Interviewer: A phenylalanine on one of the target's strands lies beneath several binder side chains at once. What is the setting around it?

Designer: The target is a bacterial DUF4249 family protein, and that ring belongs to a patch of aromatic and aliphatic residues bordered by lysine and arginine. The binder is a 63-residue minibinder. All the structures and binding effects we discuss are computed, and none is measured.

Interviewer: The target sequence is: MSRASRFHALLRSRAWVLLMLLPAVLLSTGCDDDDVIGNTSPYTLRVSLSADFQVPHGDQPVNWALIRAADVVTLATGDGTVSATTNPAFTLRAGAVLEFGVDYELRYWIDSNTGGGTAGVCDHVAIDHQWNFKFRAPDNDVNLILVYDVDRVEDVCATFN

The starting binder is: MKVRKLKDLDGIVEVWEIDGLITAQLNYEQLFPGKKKTVIIPAKDEEEALEKIRKFIEEKRKQ

Modelled complex:
């Protein structure tokens, strides 16, 4: 199969993808170069929490940890506040931490206190929204975009308490 | 951690399954030369993964 034949198969199943790809090469010589410097291993992780987090989690504290999965080593941590008004609702950066082909976990919890939790303490998943996002690092810097999903929960409090 | 690649579209768009979670990956450099990064977005299934990448590209082209 030639490259052209594989490209046509993509067209038949996802025709809109081709339409979005082709003009970008010709017209997108613009100045979106925010990560050109520093694209060497170890790579940088940037995470954005989508505007979907604004409700119900706007103005709530968020705490996160980046974990190397194989040996459960904490590589970076941080905290902040989920914005009720901006898109993205929260961003984080962990510089020079990702190695190509290595498996990582981004663990986070939001101090929601639904039903009466304890402020500053990571509570049960029904009280404080929390999740463990897992990925294999590509050979590049990563922009991870998380969309809020109330059904995507995993107890991560041991990492934070 | 159980990791497998479900789809690879010329190295530009990939769909992965990691412990049952579907993710979409976009190799930004091949679409926007000189912009070296990979975008990763979780999805419920392969169809949604491709749709999320399509929407991301469309929005990026507007700004």
């Amino acid at each position: 199969m030639s490259r052209a034949s594989r490209f046509h198969a993509l067209l038949r199943s996802r025709a809109w993808v081709l339409l979005m790809l082709l003009p970008a090469v010709l017209l997108s010589t613009g100045c979106d170069d925010d990560d050109v410097i520093g694209n060497t291993s170890p790579y940088t992780l940037r995470v954005s929490l989508s505007a979907d987090f604004q409700v119900p989690h706007g103005d709530q504290p968020v705490n996160w940890a980046l974990i190397r999965a194989a040996d459960v080593v904490t590589l970076a941590t941080g905290d902040g506040t989920v914005s009720a008004t901006t898109n993205p609702a929260f961003t984080l950066r962990a510089g020079a931490v990702l190695e190509f082909g290595v498996d990582y976990e981004l663990r986070y919890w939001i101090d929601s206190n639904t039903g009466g939790g304890t402020a500053g303490v990571c509570d049960h998943v029904a009280i404080d929204h929390q999740w463990n996002f897992k990925f294999r690092a590509p050979d590049n810097d990563v922009n991870l975009i998380l969309v809020y999903d109330v059904d995507r929960v995993e107890d991560v409090c041991a990492t934070f308490n | 951690m159980k990791v497998r690649k479900l789809k690879d579209l010329d190295g530009i768009v990939e769909v992965w399954e990691i412990d049952g979670l579907i993710t979409a990956q976009l190799n930004y450099e091949q679409l926007f030369p000189g912009k070296k990064k990979t975008v990763i977005i979780p999805a419920k299934d392969e169809e949604e993964a491709l749709e999320k990448i399509r929407k991301f590209i469309e929005e990026k082209r507007k700004q």

How do they fit together?

Designer: The binder's fourth strand pairs with a target strand through backbone hydrogen bonds, from Thr38 and Ile40 to the target's Asp141, Asn143 and Ile145. That phenylalanine, Phe133, meets binder residues Leu21, Thr23, Ile40 and Pro42. Nearby, the binder's Ile18 rests against the target's Lys134 and Phe135, and its Asp19 forms a salt bridge with Lys134.

Interviewer: The first candidate combines R54E and R61Q. What happens?

Designer: Predicted affinity is about the same. Neither arginine, both on the binder's helix, has a steady target contact. In a shifted pose, Glu54 forms a salt bridge with the target's Arg3 and touches Phe7 and Leu10, while Gln61 grazes Arg14. These contacts near the target's N-terminus bring no net benefit, so the start remains the running best.

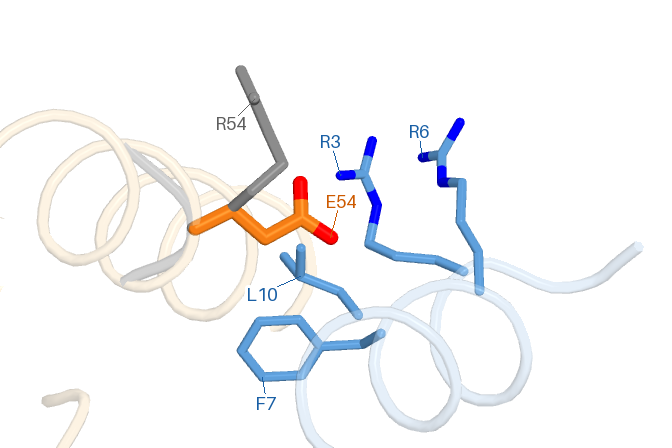
R54E beside target Arg3, Arg6, Phe7 and Leu10, with the old side chain gray, the new one orange and the target's residues blue. Each close-up shows one of several predicted models, with close polar atoms joined by dashes; some don't hold up in repeat predictions, and the text doesn't count them.

Interviewer: And R54H alone?

Designer: Again, predicted affinity hardly moves. His54 lies against the target's Met20, where arginine has no steady partner, and the binder's Lys35 gains a salt bridge to the target's Asp32. Position 54 seems to accept quite different chemistries. The mutation is not kept.

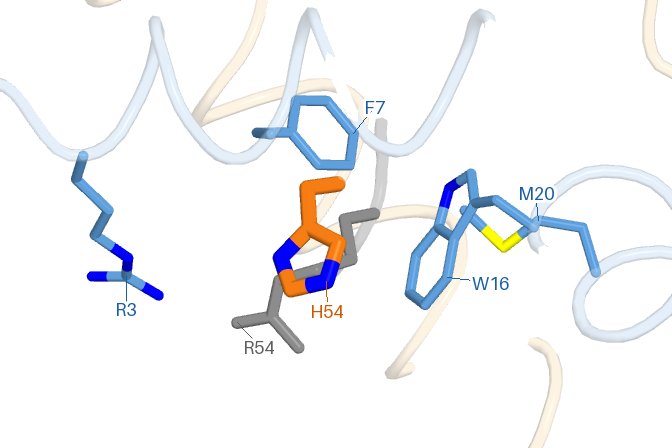
R54H with target Arg3, Phe7, Trp16 and Met20.

Interviewer: What does A43K do?

Designer: It is predicted to destabilize the complex severely. Ala43, in the loop just after the binder's pairing strand, brushes the target's Arg152, whereas lysine finds no steady contact. A long, positive side chain may be awkward near that arginine, though so slight a lost contact hardly explains the size of the drop. Alanine stays.

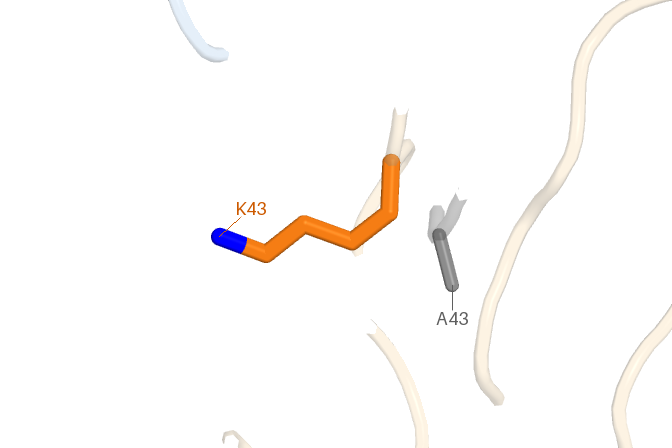
A43K, with no target residue close enough to be drawn.

Interviewer: How about I18P, in the binder's second strand?

Designer: Predicted affinity is far lower. Isoleucine lies against the target's Lys134 and Phe135, but with proline the complex cannot be placed reliably, so there are no new contacts to describe. Proline lacks a backbone amide hydrogen and restricts the chain's geometry, so it probably disturbs the strand as well as removing a hydrophobic contact. Ile18 is retained.

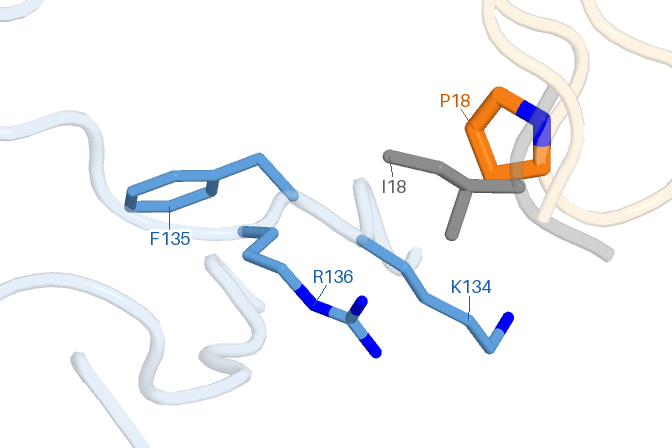
I18P with target Lys134, Phe135 and Arg136.

Interviewer: What comes of L21Q together with K52L?

Designer: The pair is predicted to stabilize the complex, and it becomes the running best. Leu21, on the binder's third strand, touches the target's Trp131, Phe133 and Arg152. Glutamine instead lies along Lys134 and hydrogen-bonds to the backbone of Asn132 and Lys134, which its amide is well suited to do. On the helix, Lys52 grazes the target's Val147, while Leu52 has no steady contact. The pose also shifts, bringing the binder's Ile40 against Phe135 and its Met1 against the target's Ala69 and Glu105. Since the mutations arrive together, neither can take the credit alone.

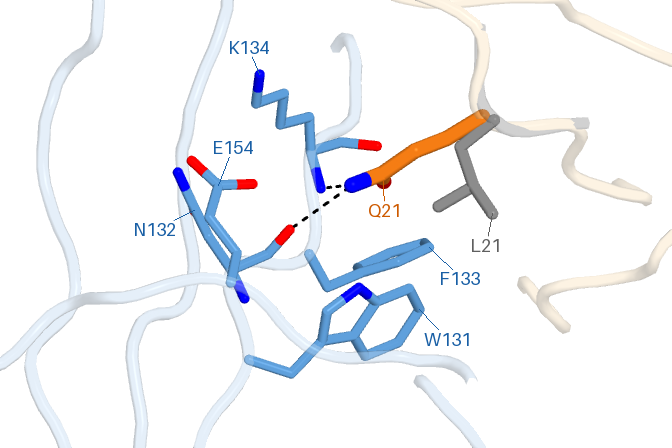
L21Q with target Trp131, Asn132, Phe133, Lys134 and Glu154.

Interviewer: Working from that design, what about P42Y?

Designer: Predicted affinity is lower. Pro42, on the pairing strand, nestles among the target's Trp131, Phe133, Leu146 and Arg152, with a backbone hydrogen bond to Arg152. Tyrosine still meets both aromatics and hydrogen-bonds to Asp149, Arg152 and the Ile145 backbone, but it loses Leu146. The compact proline ring may fit this spot in a way that extra hydrogen bonds cannot replace, and it stays.

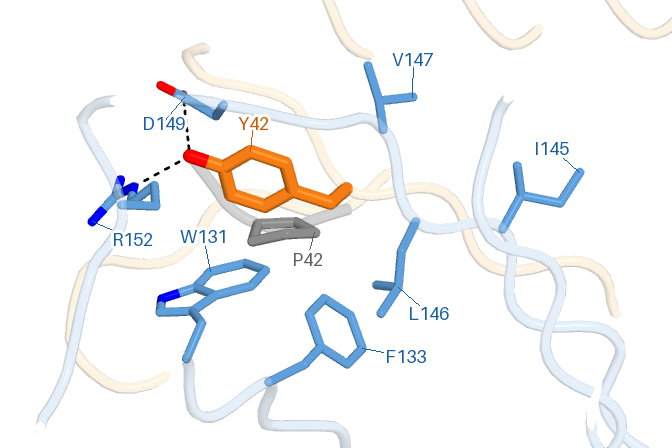
P42Y with target Trp131, Phe133, Ile145, Leu146, Asp149 and Arg152.

Interviewer: Suppose Q21L restores the leucine, alongside K37P.

Designer: Predicted affinity is essentially level with the running best. Leu21 trades glutamine's hydrogen bonds for contact with the target's Trp131 and Phe133. In the loop before the pairing strand, Pro37 settles against the target's Asp141, Val142 and Asn143, a region Lys37 only skims, and the pose shifts. Either proline compensates for losing glutamine, or glutamine matters little; this candidate cannot separate the two. Neither mutation is carried forward.

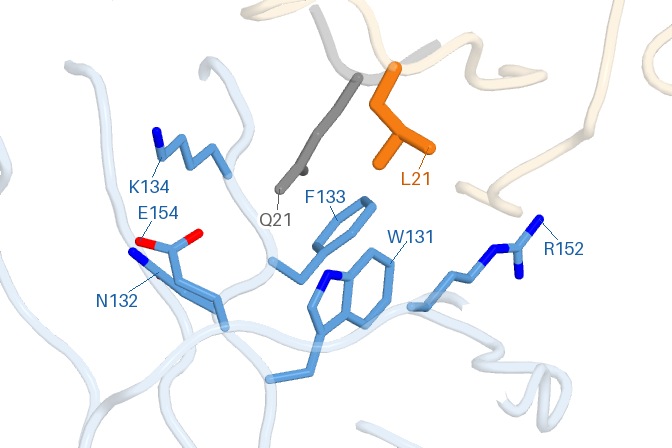
Q21L with target Trp131, Asn132, Phe133, Lys134 and Arg152.

Interviewer: What is the effect of F32M?

Designer: There is no appreciable change in predicted affinity. Neither phenylalanine nor methionine makes a steady target contact from this binder loop, so the interface has little to respond to. Phe32 remains.

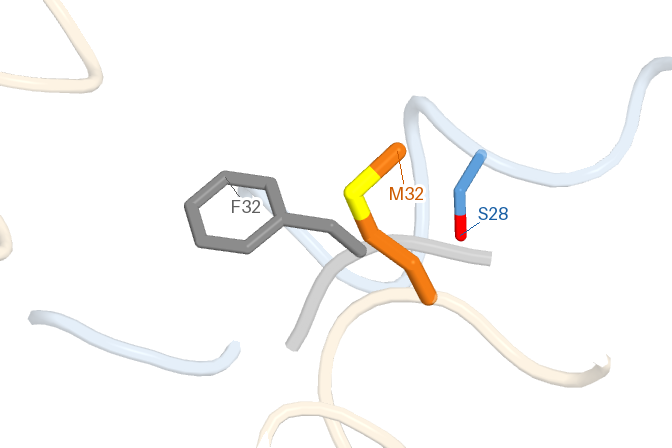
F32M near target Ser28.

Interviewer: And F32Q with K36L?

Designer: That also leaves predicted affinity about where it is. Gln32 just reaches the target's Leu27. The backbone hydrogen bond from Lys36 to the target's Asn39 gives way to a faint contact between Leu36 and Asn140, and the binder's Lys44 gains a salt bridge to the target's Asp149. The loop appears tolerant, and the running best is unchanged.

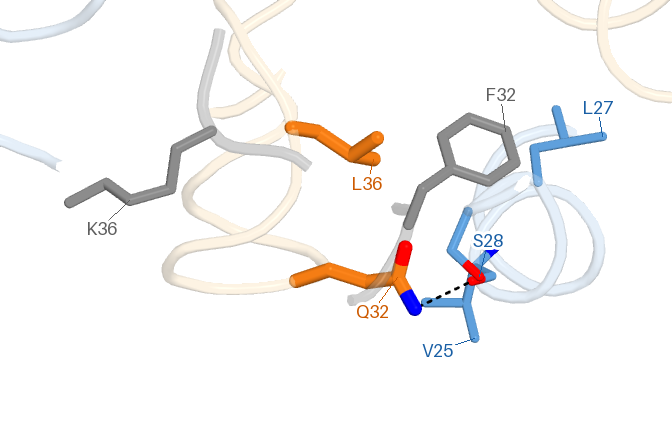
K36L and F32Q, with target Val25, Leu27 and Ser28.

Interviewer: What about G11H, in the loop between the binder's first two strands?

Designer: It is predicted to destabilize the complex. Neither residue has a steady target contact, yet the pose shifts, and the binder's Met1 leaves the target's Ala69, Asp103 and Glu105 for Arg136. Glycine allows backbone angles that other residues find costly, so the effect may come through the loop's shape. Gly11 is kept.

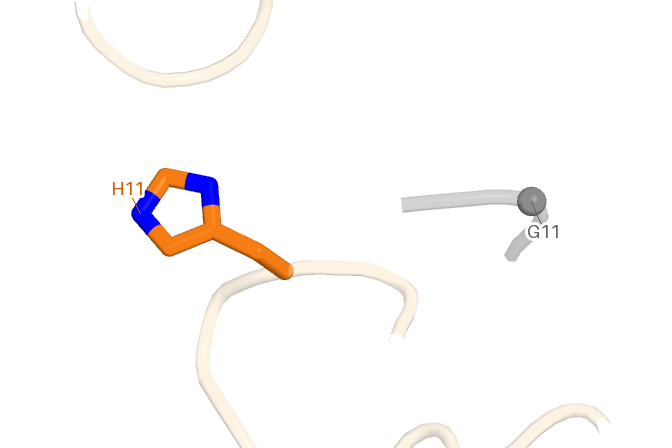
G11H, with no target residue near enough to appear.

Interviewer: How does K35S fare?

Designer: Predicted affinity is practically unchanged. In the running best this loop lysine has no steady partner on the target, and serine finds none either. Its length and charge seem dispensable, but removing them gains nothing, so it stays.

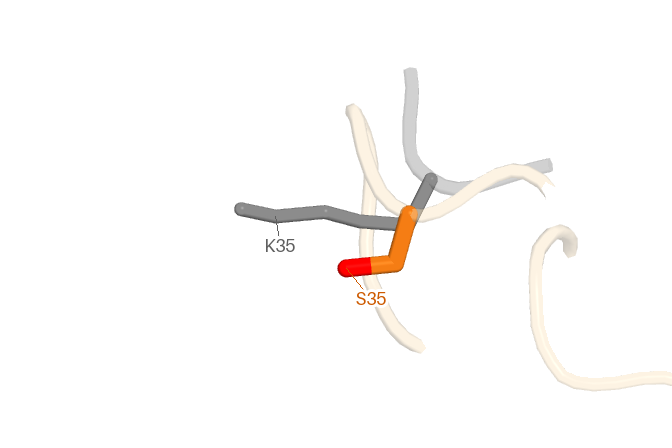
K35S, with no target residue within drawing distance.

Interviewer: And D10E?

Designer: It makes no real difference to predicted affinity. The mutation keeps the negative charge and lengthens a loop side chain by one methylene, with no steady target contact before or after. It is not adopted.

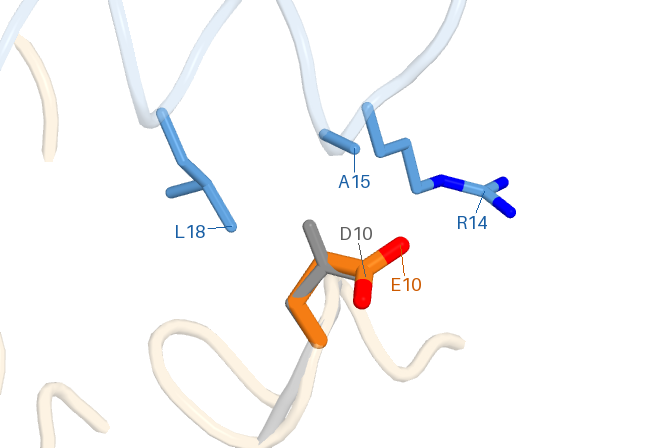
D10E with target Arg14, Ala15 and Leu18.

Interviewer: Back at position 43, what does A43F give?

Designer: A lower predicted affinity. Where alanine only brushes Arg152, phenylalanine makes a backbone hydrogen bond to it and reaches the target's Leu18. But the pose shifts, and the binder's Phe56 loses its contact with the target's Ile145. Taken with the lysine result, this suggests that the position favors a small residue. Ala43 stays.

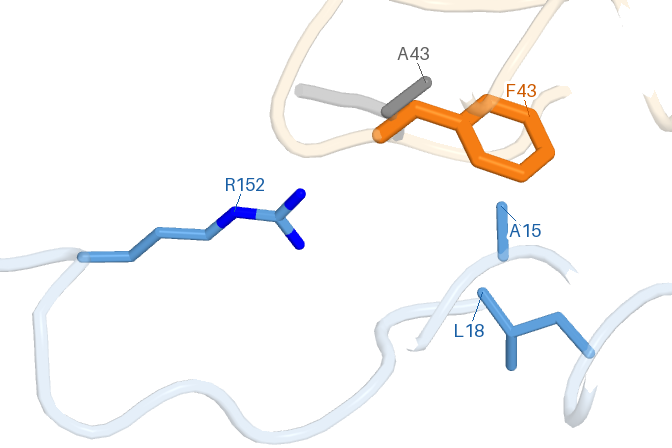
A43F with target Ala15, Leu18 and Arg152.

Interviewer: What happens with T23S, on the binder's third strand?

Designer: Predicted affinity is higher, making this the new running best. Serine touches the target's Phe133 as threonine does, but with one methyl group fewer. In the shifted pose, the binder's Gln21 also reaches Phe133, and its Gln25 hydrogen-bonds to the backbone of the target's Arg136. Pro42 gains Leu144 while giving up its packing against Arg152. My inference is that the smaller side chain lets the surrounding surfaces settle together better.

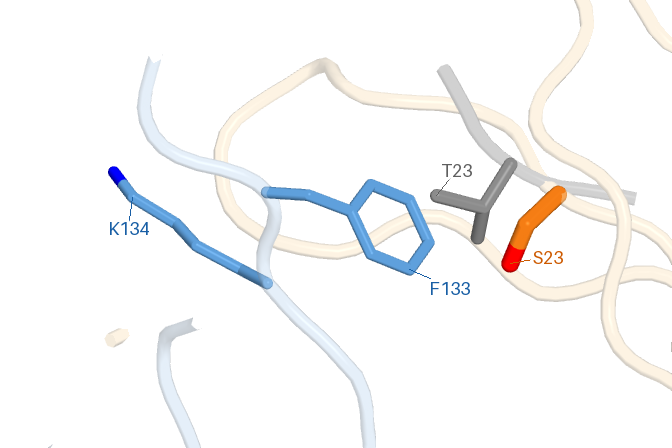
T23S with target Phe133 and Lys134.

Interviewer: With serine in place, how about L9I?

Designer: Predicted affinity holds roughly steady. Leu9, on the binder's first strand, has no steady target contact, while isoleucine meets the target's Trp16 and Val17. The pose shifts, and the binder's Arg54 and Ile57 reach the target's Met20. Once more, added contact with the target's N-terminal region brings no clear gain, and the mutation is left out.

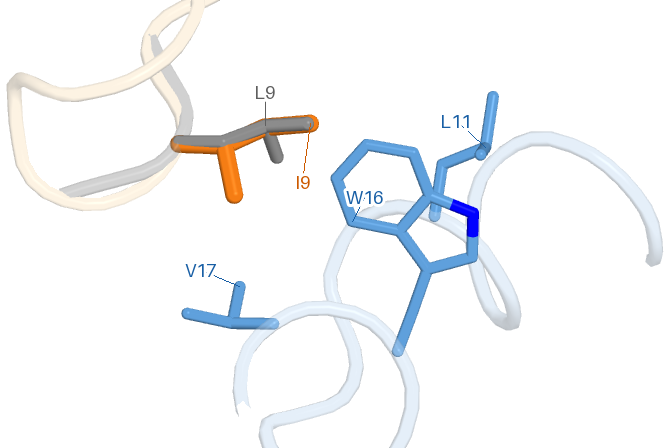
L9I with target Leu11, Trp16 and Val17.

Interviewer: And L31V?

Designer: This one is predicted to stabilize the complex, and it takes over as the running best. Leu31 sits in a binder loop without a steady target contact, and valine only grazes the target's Met20 and Ala24 in a shifted pose. Such light contacts do not explain the gain. The shorter, branched side chain might change how the loop sits, but that is conjecture.

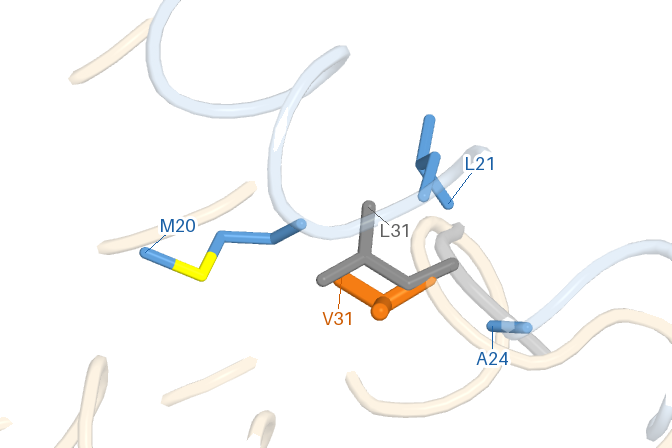
L31V with target Met20, Leu21 and Ala24.

Interviewer: What does P42L do to that design?

Designer: It lowers predicted affinity. Leucine keeps the target's Trp131 and Phe133 and touches Arg152, but loses proline's contacts with Leu144 and Leu146 and the backbone hydrogen bond to Arg152. The binder's Gln21 also moves from Phe133 to Trp131. Tyrosine and leucine both lose Leu146, which suggests that proline's shape matters more here than hydrophobic bulk. Pro42 is retained.

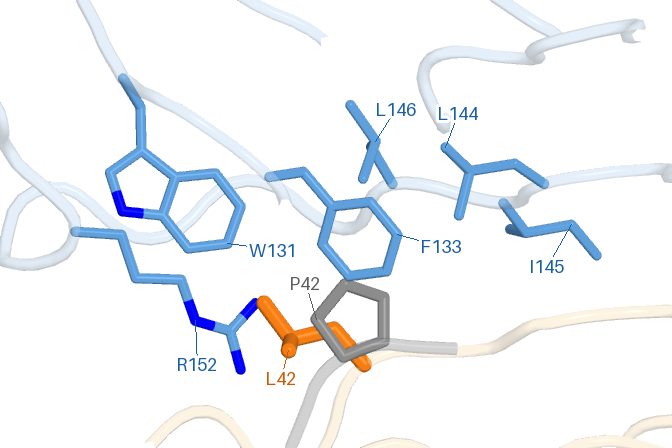
P42L with target Trp131, Phe133, Leu144, Ile145, Leu146 and Arg152.

Interviewer: Which design comes out best overall?

Designer: The one carrying L21Q, T23S, L31V and K52L. Its predicted affinity is much higher than the start's, and its interface is modelled with confidence.

Its sequence is: MKVRKLKDLDGIVEVWEIDGQISAQLNYEQVFPGKKKTVIIPAKDEEEALELIRKFIEEKRKQ

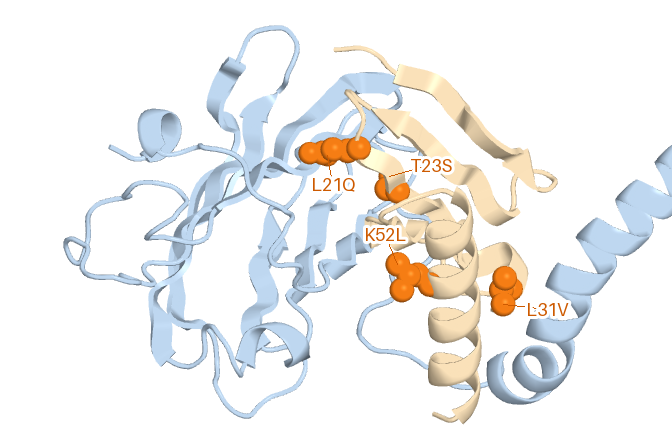
The whole final complex, with the target pale blue, the binder pale orange and the side chains that differ from the start as orange spheres.

Interviewer: So what does this target want from a binder?

Designer: The predictions favor a strand, binder residues 38 to 42, paired with the target's Asp141 to Ile145 and presenting hydrophobic side chains. Ile40 covers the target's Phe133, Phe135, Val142 and Leu144, while the binder's Val39, Ile41 and Phe56 meet Ile145. Position 42 does best as proline, fitted against Trp131, Phe133 and the target's nearby leucines.

Beside that strand, they favor a small serine at 23 over Phe133 and a strand-compatible hydrophobe at 18, with Asp19 pairing with the target's Lys134. Glutamine at 21 bonds to the target's backbone, though its benefit is seen only together with Leu52. Valine is preferred to leucine at 31, for unclear reasons.

They argue against proline at 18, larger residues at 42 and 43, and histidine in place of Gly11. Extra contacts with the target's N-terminal region do not reliably raise predicted affinity, so the fit around Phe133 deserves attention first.